# An antibody Fv against a bacterial 4Fe-4S ferredoxin-type domain

The surface covered by this antibody Fv, on a bacterial 4Fe-4S ferredoxin-type domain-containing protein, combined short helices and loops, with aromatic and aliphatic side chains set among charged ones.

Target sequence: MLVIYQKWCKACGICYDLCPQGTLAADEEGKVYITYPETCTGCKICELHCPDFAILVIGEPRKAPKAVEKQGKINQGS

Starting design: VH: EVQLQQSGPGLVKPSQTLSLTCAISGDSVSGVIAIWNWIRQSPSRGLEWLGRTFYYKKWYNDYAVSVKSRITINPDTSKNQFSLQLNSVTPEDTAVYYCARITRTLGRSGRIEVSSVWGQGTMVTVSS VL: QAVVTQPASVSGSPGQSITISCTGTSSDDVDLELISWYQQHPGKAPKLIIYEAIKRASGISYRFSGSKSGNTASLTISGLQAEDEANYYCSSLNGSWSFGGGTKVTVL

A model of the two together, with the target as the first chain:
């Protein structure tokens, strides 16, 4: 789970520049915004590099969600 | 092991510029994730953050509102140090000045660990 | 002006537990998640003991613990020892740093 403290964010852009899953983006002021919360793997790269301590990553790392989910037995090549 | 060694004069006259230097060993001033800070401490105001510099593809500087008009923090990659300049000092700028490195690392438990490394402190007196 | 408030002093006898409060000057509870505690002995630089309200820094005794509730973060020192006599500061590392006024701990 991502926790964002926008009021402390100084819009440096480092977090969304680094995020490998595209989970984070800039709002109108350049501050960090969660665009796709479901894509977060919990890798903590954004937390490690935020100079403002404006990002917390809570929980264990996980694999990126698959694009298609069918009845628990996924990946029939569709 | 990261160590910070401060240098600079301990006595500065009013209206002049206070200049201090923090030399870094065990890390690079342009190292990713490291944040290089100046903090001062006085009996009247306690601990007071002054500003920081750090590097990610370019240099960033942030300064406390209370000193923003008078302060400059500069990295020097060739000497592996960073400096503080505070212009137009008054006796109210008398304090112990510290440099500090704040970093985060991924610990053995998989949790983010915060590290705080401080210089030894420099007593600066502003007096005629 | 301080974002957080601490008592000026707290005292205890050896072996006792003491608690130091750090109360936000606003009703914004989010700040408490990112509170740090520093220990400072006379003539020395501050030393980080607690970060993210509850996490002990590397090498810090389990006698030091942090907690948060409402608009207050707390540092508890159990099994008080003579070397715990120092000044203790809570701080927020988010954006522009702020520090509490400090609490002098006296071991009786």
């Amino acid at each position: 789970m991502l926790v964002i403290y926008q009021k402390w964010c100084k819009a440096c852009g480092i977090c969304y520049d680094l995020c490998p899953q595209g989970t984070l983006a800039a709002d109108e002021e350049g501050k960090v915004y969660i665009t796709y919360p479901e894509t977060c793997t919990g890798c903590k790269i954004c937390e490690l590099h935020c100079p403002d301590f404006a990002i917390l990553v809570i929980g264990e790392p996980r694999k990126a969600p698959k694009a298609v989910e069918k009845q628990g037995k996924i990946n029939q090549g569709s | 092991e990261v160590q910070l060694q401060q240098s600079g004069p301990g006595l500065v006259k009013p209206s002049q510029t206070l200049s201090l230097t923090c030399a870094i060993s065990g890390d690079s001033v342009s190292g990713v994730i490291a944040i290089w800070n100046w903090i001062r401490q006085s009996p009247s105001r306690g601990l007071e953050w002054l500003g920081r510099t750090f590097y990610y593809k370019k240099w960033y500087n942030d300064y406390a509102v209370s000193v923003k008009s008078r302060i400059t923090i500069n990295p020097d990659t060739s000497k592996n140090q960073f400096s503080l300049q505070l212009n137009s000092v008054t006796p109210e700028d008398t304090a112990v000045y510290y440099c500090a490195r704040i970093t985060r690392t991924l610990g053995r438990s998989g949790r983010i660990e915060v590290s705080s490394v401080w210089g030894q402190g420099t007593m600066v007196t502003v007096s005629s | 002006q301080a974002v957080v408030t601490q008592p000026a002093s707290v005292s205890g006898s050896p072996g006792q537990s003491i608690t130091i409060s750090c109360t936000g000057t606003s009703s914004d509870d989010v700040d408490l998640e990112l509170i740090s505690w520093y220990q400072q002995h006379p003539g020395k630089a501050p030393k980080l003991i607690i970060y993210e309200a509850i996490k002990r820094a590397s090498g810090i005794s389990y006698r030091f613990s942090g907690s948060k509730s409402g608009n207050t973060a707390s540092l508890t020192i159990s099994g008080l020892q003579a070397e715990d006599e120092a000044n203790y500061y809570c701080s927020s590392l988010n954006g522009s740093w702020s520090f509490g006024g400090g609490t002098k701990v006296t071991v009786l």

Residues are numbered sequentially along each chain, without an antibody numbering scheme. At the start, the heavy chain covered the target's Lys10 to Leu18 and Lys44 to Phe53 regions, while the light chain met target Tyr5, Trp8, Asp52 and Phe53. All structures and binding outcomes here were computed, and none was measured. Each variant was built on and compared with the incumbent, the best design up to that point.

## 1. Light D28Y/N94T

Light D28Y/N94T was expected to be a much weaker binder. Light Asp28, in CDR-L1, had only grazed target Lys7, while light Asn94, in CDR-L3, had rested against target Trp8. The variant could not be placed reliably on the target, and the loss could not be assigned to either change.

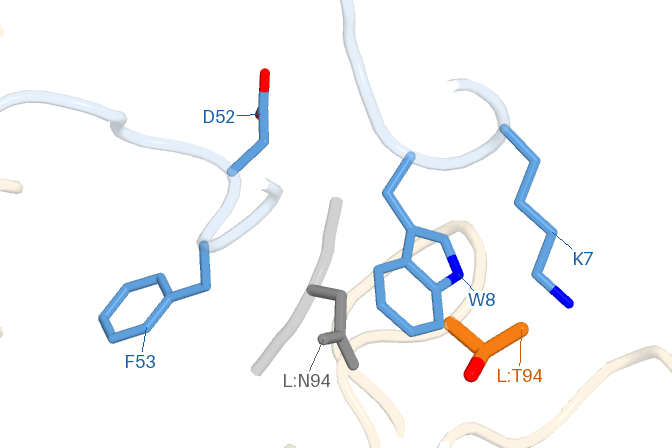
Light N94T overlaid on the earlier pose, with the old side chain gray, the new one orange, and target Lys7, Trp8, Asp52 and Phe53 blue. These views use one predicted model apiece and draw its polar contacts as dashes; the discussion ignores those that don't recur across predictions.

## 2. Heavy R104F

Heavy R104F was predicted to diminish binding sharply. Heavy Arg104, in CDR-H3, had hydrogen-bonded to the backbone of target Glu47 and Cys50 and lain against target Leu48 and Phe53. Phenylalanine can pack but cannot donate side-chain hydrogen bonds, which may explain why no dependable binding geometry emerged.

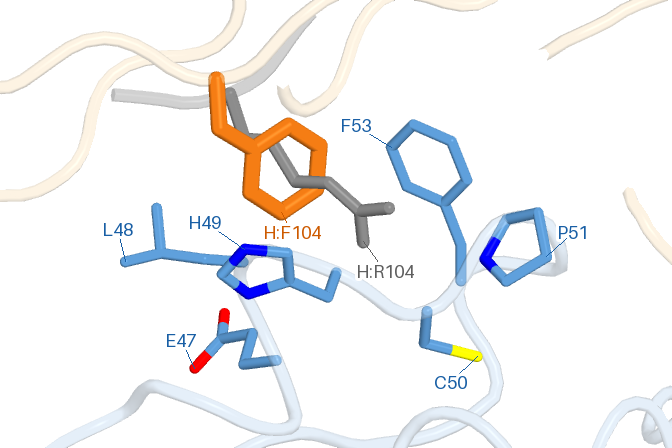
Heavy R104F overlaid on the earlier pose, beside target Glu47, Leu48, Cys50 and Phe53.

## 3. Heavy R52Y

For heavy R52Y, the predicted effect was neutral, and the incumbent stayed. Heavy Arg52, in CDR-H2, had formed a salt bridge with target Asp52 and a hydrogen bond to the backbone of target Pro51, though it sat near the like charge of target Lys10. Tyrosine still leaned on Pro51 and hydrogen-bonded to Asp52.

Elsewhere, heavy Gly110 lost its bond to target Lys44, but heavy Phe54 reached target Ile14, heavy Leu106 met Lys44, and light Asp29 paired with target Lys7. Gains and losses may have cancelled.

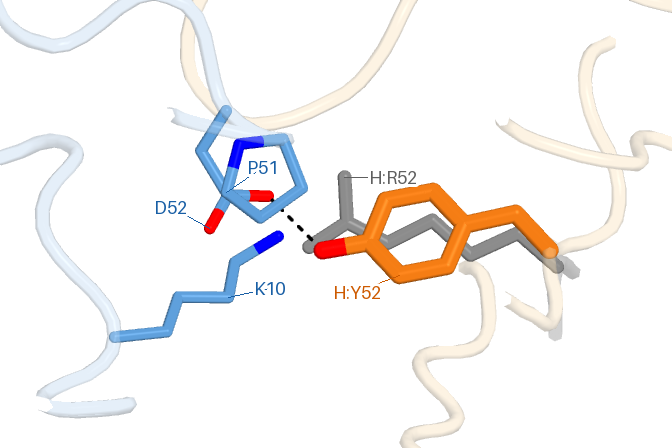
Heavy R52Y with target Lys10, Pro51 and Asp52.

## 4. Light N94D

The predicted effect of light N94D was negative. Where asparagine had packed against target Trp8, aspartate hydrogen-bonded to it. Aspartate is similar in shape but charged, so the cost of shedding its water may have outweighed the new bond.

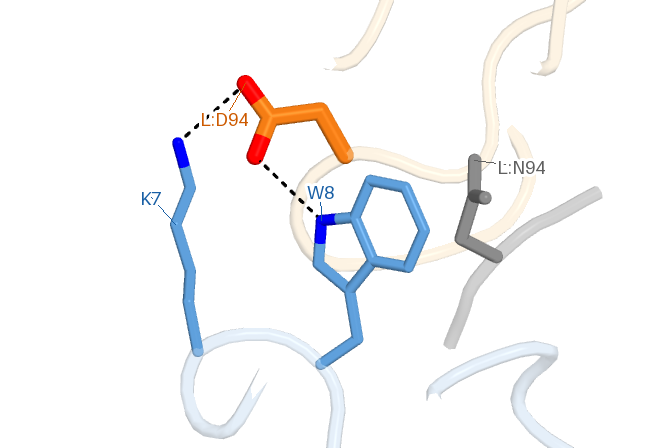
Light N94D near target Lys7 and Trp8, with the old binder overlaid on the new pose.

## 5. Light L34S

Light L34S was predicted to boost binding and became the incumbent. Light Leu34, in CDR-L1, had pressed against target Tyr5 and Trp8, whereas serine made no lasting contact. The contacts did not explain the gain, although a smaller side chain might have let neighboring loops settle more comfortably.

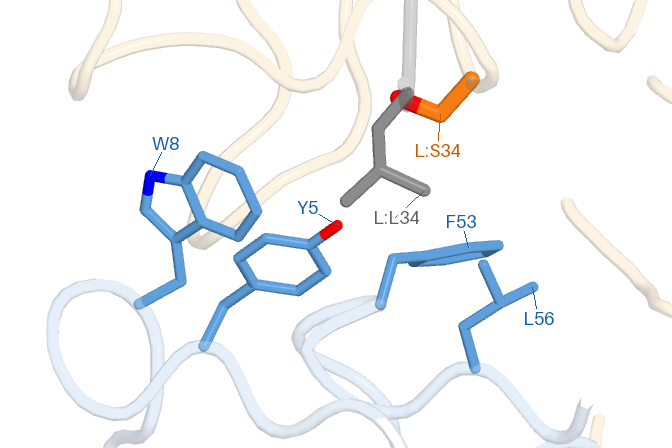
Light L34S with target Tyr5, Trp8, Phe53 and Leu56.

## 6. Light S96T

Light S96T was expected to be a stronger binder and was carried forward with light L34S. Both serine and threonine at this CDR-L3 position merely brushed target Lys10. Threonine's branching could have steadied the loop, but no new contact from this residue accounted for the improvement.

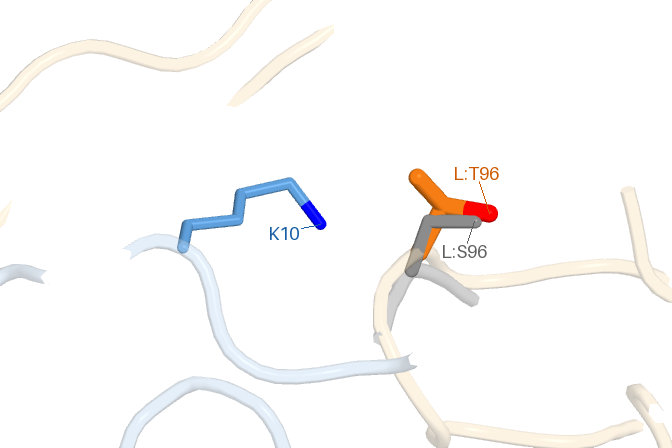
Light S96T beside target Lys10.

## 7. Heavy R52Y

On the updated incumbent, heavy R52Y was predicted to diminish binding greatly. Tyrosine again hydrogen-bonded to target Asp52, but this time it retained none of arginine's contact with target Pro51. Heavy Tyr56 lost its packing against target Asp17, and heavy Tyr60 and Arg104 lost bonds to the backbone of target Cys12 and Leu48, respectively.

A new salt bridge between heavy Asp62 and target Lys10 apparently did not compensate. The cost of this change thus seemed to depend on the surrounding design.

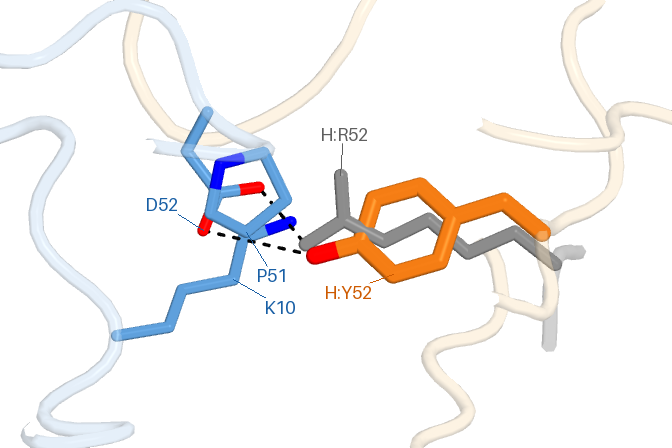
Heavy R52Y among target Lys10, Pro51 and Asp52.

## 8. Heavy R104F/light N94S

Heavy R104F/light N94S had a strongly negative predicted effect. In this incumbent, heavy Arg104 bonded to the backbone of target Glu47, Leu48 and Cys50, and light Asn94 bonded to the backbone of target Phe53 while touching target Trp8. The variant's placement was uncertain. Losing the arginine had been damaging enough in variant 2, so little could be inferred about the serine.

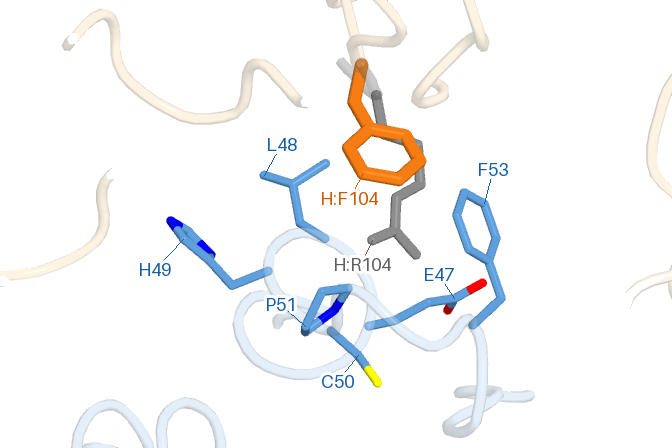
Heavy R104F overlaid on the earlier pose, near target Glu47, Leu48, Cys50 and Phe53.

## 9. Heavy L106R/light N94S

Heavy L106R/light N94S was expected to be a far weaker binder. Heavy Leu106, in CDR-H3, had lightly touched target Lys44 and Leu48, so arginine might have been repelled by the lysine. Serine at light 94 might have been too short to reach the backbone of target Phe53. With no reliable model of the complex and neither change tested alone, both ideas remained conjecture.

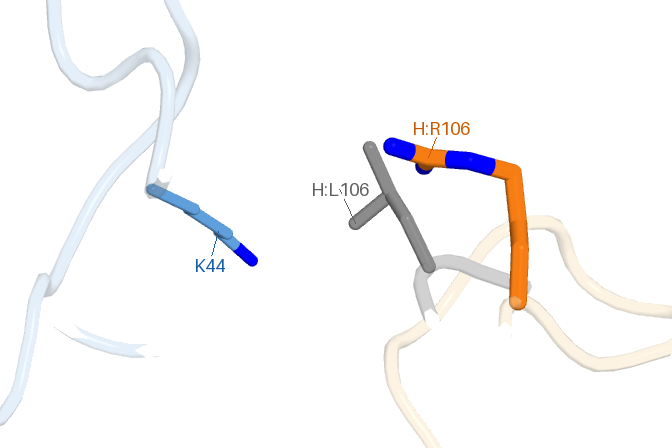
Heavy L106R overlaid on the earlier pose, next to target Lys44.

## 10. Heavy R104F

Heavy R104F, alone on this incumbent, was predicted to diminish binding severely. It removed the donor for the backbone bonds to target Glu47, Leu48 and Cys50, and no convincing complex was found. Backbone carbonyls at the end of a helix suit a positively charged donor, a role that an aromatic ring presumably could not fill.

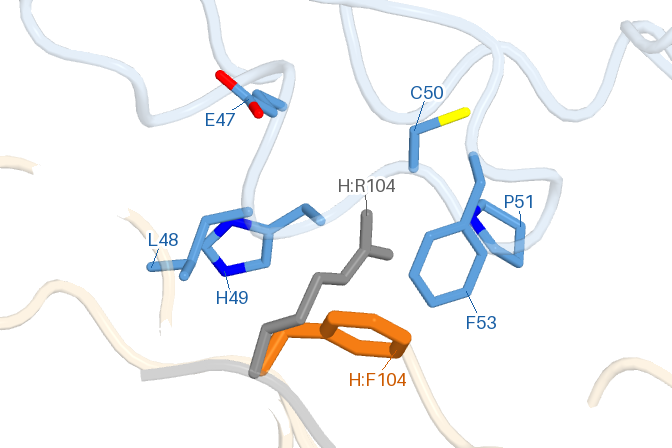
Heavy R104F overlaid on the earlier pose, with target Glu47 through Pro51 and Phe53.

## 11. Light D29W/N94V

With light D29W/N94V, the predicted effect was heavily negative. Light Asp29, in CDR-L1, had formed a salt bridge with target Lys7, while tryptophan found no steady partner. Light Val94 still lay against target Trp8 but lacked asparagine's bond to the backbone of target Phe53. The Fv also shifted, and heavy Gly110 lost its bond to target Lys44. Either change could have contributed.

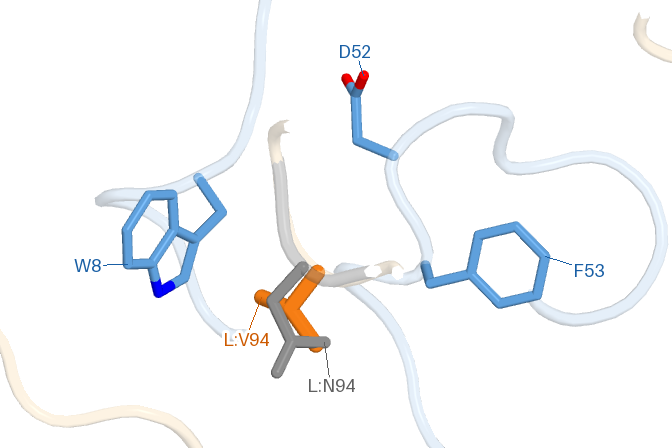
Light N94V with target Trp8, Asp52 and Phe53.

## 12. Heavy I33K

Heavy I33K was expected to be a much weaker binder. Heavy Ile33, in CDR-H1, had sat against target His49, and with lysine the Fv had no well-defined position. A flexible, charged side chain was probably a poor substitute for a compact nonpolar one against that ring.

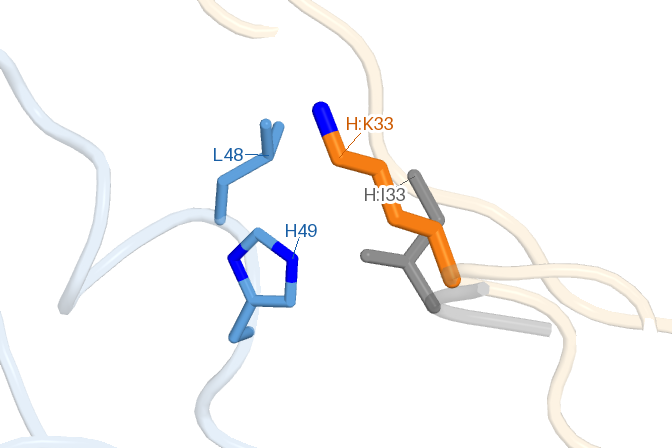
Heavy I33K overlaid on the earlier pose, near target Leu48 and His49.

## 13. Light N94W

Light N94W was predicted to diminish binding by a wide margin. Asparagine had fitted against target Trp8 while bonding to the backbone of target Phe53. Tryptophan gave no trustworthy arrangement of the complex, perhaps because its large ring could not be accommodated there.

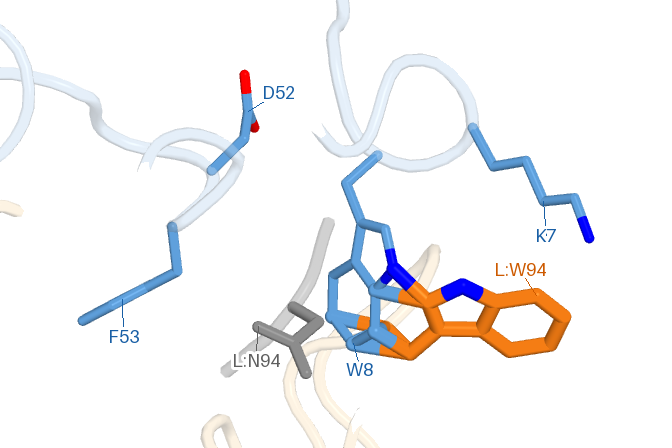
Light N94W with target Lys7, Trp8, Asp52 and Phe53.

## 14. Light L93V

The predicted effect of light L93V was strongly negative. Light Leu93, in CDR-L3, had made a hydrophobic contact with target Phe53, and the valine variant could not be positioned with confidence. Valine is also nonpolar, but it is shorter and branches closer to the backbone, so it may have fallen short of the ring or strained the loop.

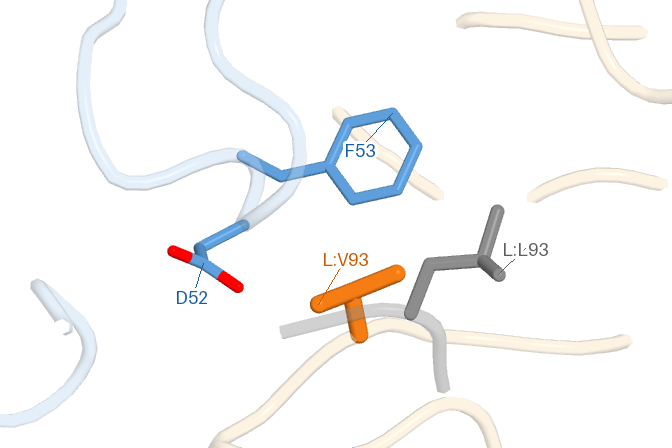
Light L93V beside target Asp52 and Phe53.

## 15. Heavy R52V

Heavy R52V was expected to be a far weaker binder. Valine could offer neither arginine's bond to the backbone of target Pro51 nor its salt bridge with target Asp52, and the binding geometry was unresolved. Together with the tyrosine variants, this suggested a need for reach and hydrogen bonding, which arginine met most consistently.

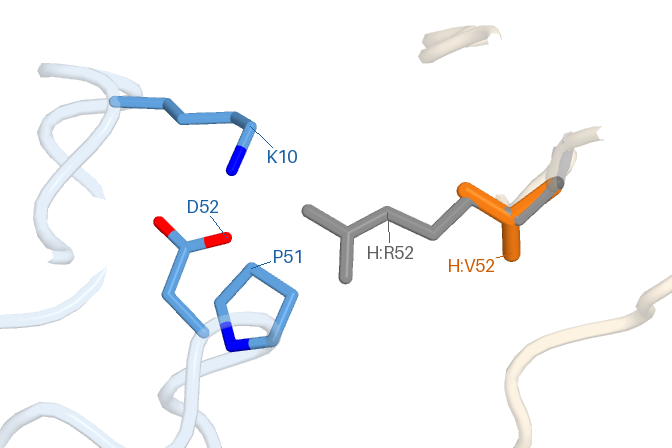
Heavy R52V overlaid on the earlier pose, near target Lys10, Pro51 and Asp52.

## 16. Light N94T

Light N94T on its own was predicted to diminish binding substantially. Threonine only skimmed target Lys7 and Trp8, giving up asparagine's closer packing and its bond to the backbone of target Phe53. Like valine, it branches near the main chain, which may have been awkward in this turn.

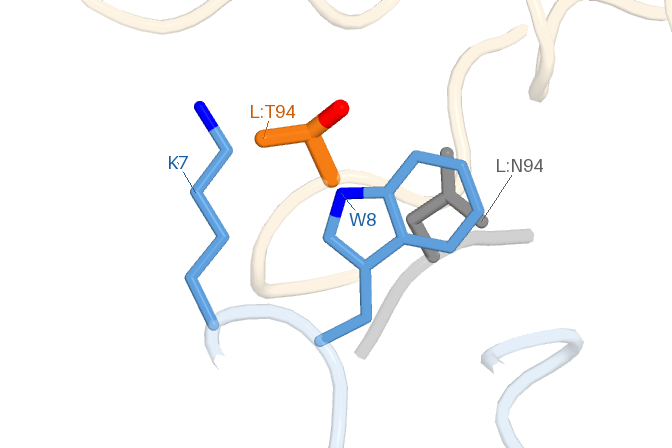
Light N94T near target Lys7 and Trp8, with the old binder overlaid on the new pose.

## 17. Heavy I35L/light N94G

Heavy I35L/light N94G was predicted to boost binding and became the incumbent. In CDR-H1, heavy Leu35 kept isoleucine's contact with target Pro51 and extended to target Phe53. Light Gly94 gave up asparagine's packing and hydrogen bond, only grazing target Trp8, Asp52 and Phe53.

Heavy Asp62 gained a salt bridge with target Lys10. Heavy Arg52 no longer sat close to that lysine, and lost its packing on Pro51 and its salt bridge with Asp52. Better hydrophobic filling, a more flexible CDR-L3, or both could have helped, since neither change was isolated.

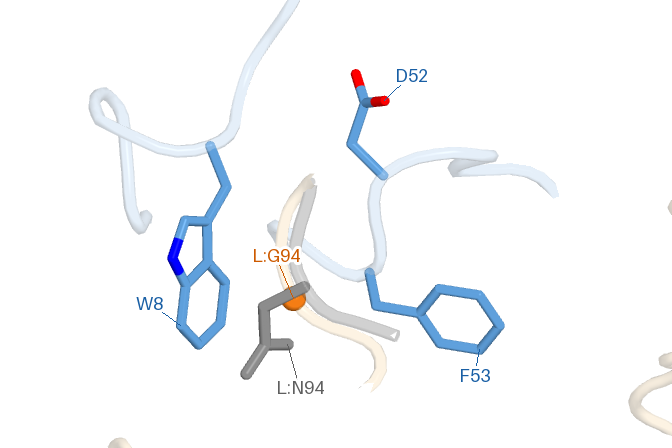
Light N94G with target Trp8, Asp52 and Phe53.

## The resulting design

The best design overall was variant 17, carrying heavy I35L and light L34S/N94G/S96T. It was expected to be a much stronger binder than the starting Fv, and its interface was modelled with confidence.

Final design: VH: EVQLQQSGPGLVKPSQTLSLTCAISGDSVSGVIALWNWIRQSPSRGLEWLGRTFYYKKWYNDYAVSVKSRITINPDTSKNQFSLQLNSVTPEDTAVYYCARITRTLGRSGRIEVSSVWGQGTMVTVSS VL: QAVVTQPASVSGSPGQSITISCTGTSSDDVDLESISWYQQHPGKAPKLIIYEAIKRASGISYRFSGSKSGNTASLTISGLQAEDEANYYCSSLGGTWSFGGGTKVTVL

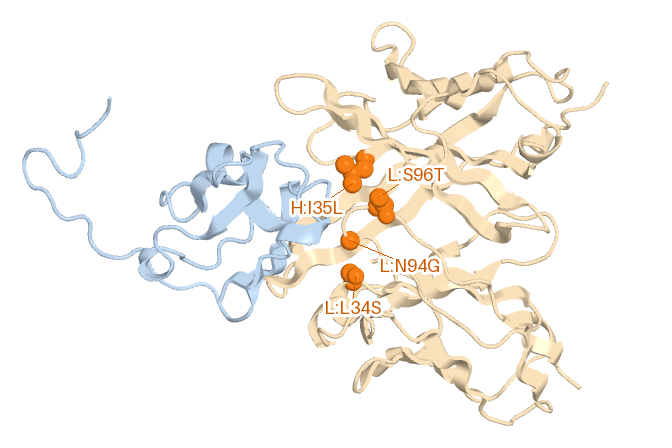
The whole final complex, with the target pale blue, the binder pale orange, and side chains that differ from the start as orange spheres.

## What this target wants from a binder

The predictions favored nonpolar cover for target His49, Pro51 and Phe53, supplied by heavy Ile33, Leu35 and Phe54 and light Leu93. They also favored long hydrogen-bond donors aimed at the target's backbone: heavy Arg104 at Glu47, Leu48 and Cys50, and heavy Arg52 at Pro51. The salt bridge to target Asp52 appeared dispensable.

Around this center, heavy Tyr56 and Tyr60 covered target Cys12, Ile14 and Leu18, heavy Lys57 paired with target Asp17, and heavy Ile112 lay along target Lys44, Glu47 and Leu48. None of these was varied, so their importance remained untested.

Near target Trp8, the predictions leaned toward small side chains: serine at light 34, which touched Trp8 in the final model, and asparagine or, alongside heavy Leu35, glycine at light 94. Threonine was preferred to serine at light 96. The predictions disfavored aspartate, threonine or tryptophan at light 94, valine at light 93, lysine at heavy 33, phenylalanine at heavy 104, and valine or, in the later background, tyrosine at heavy 52.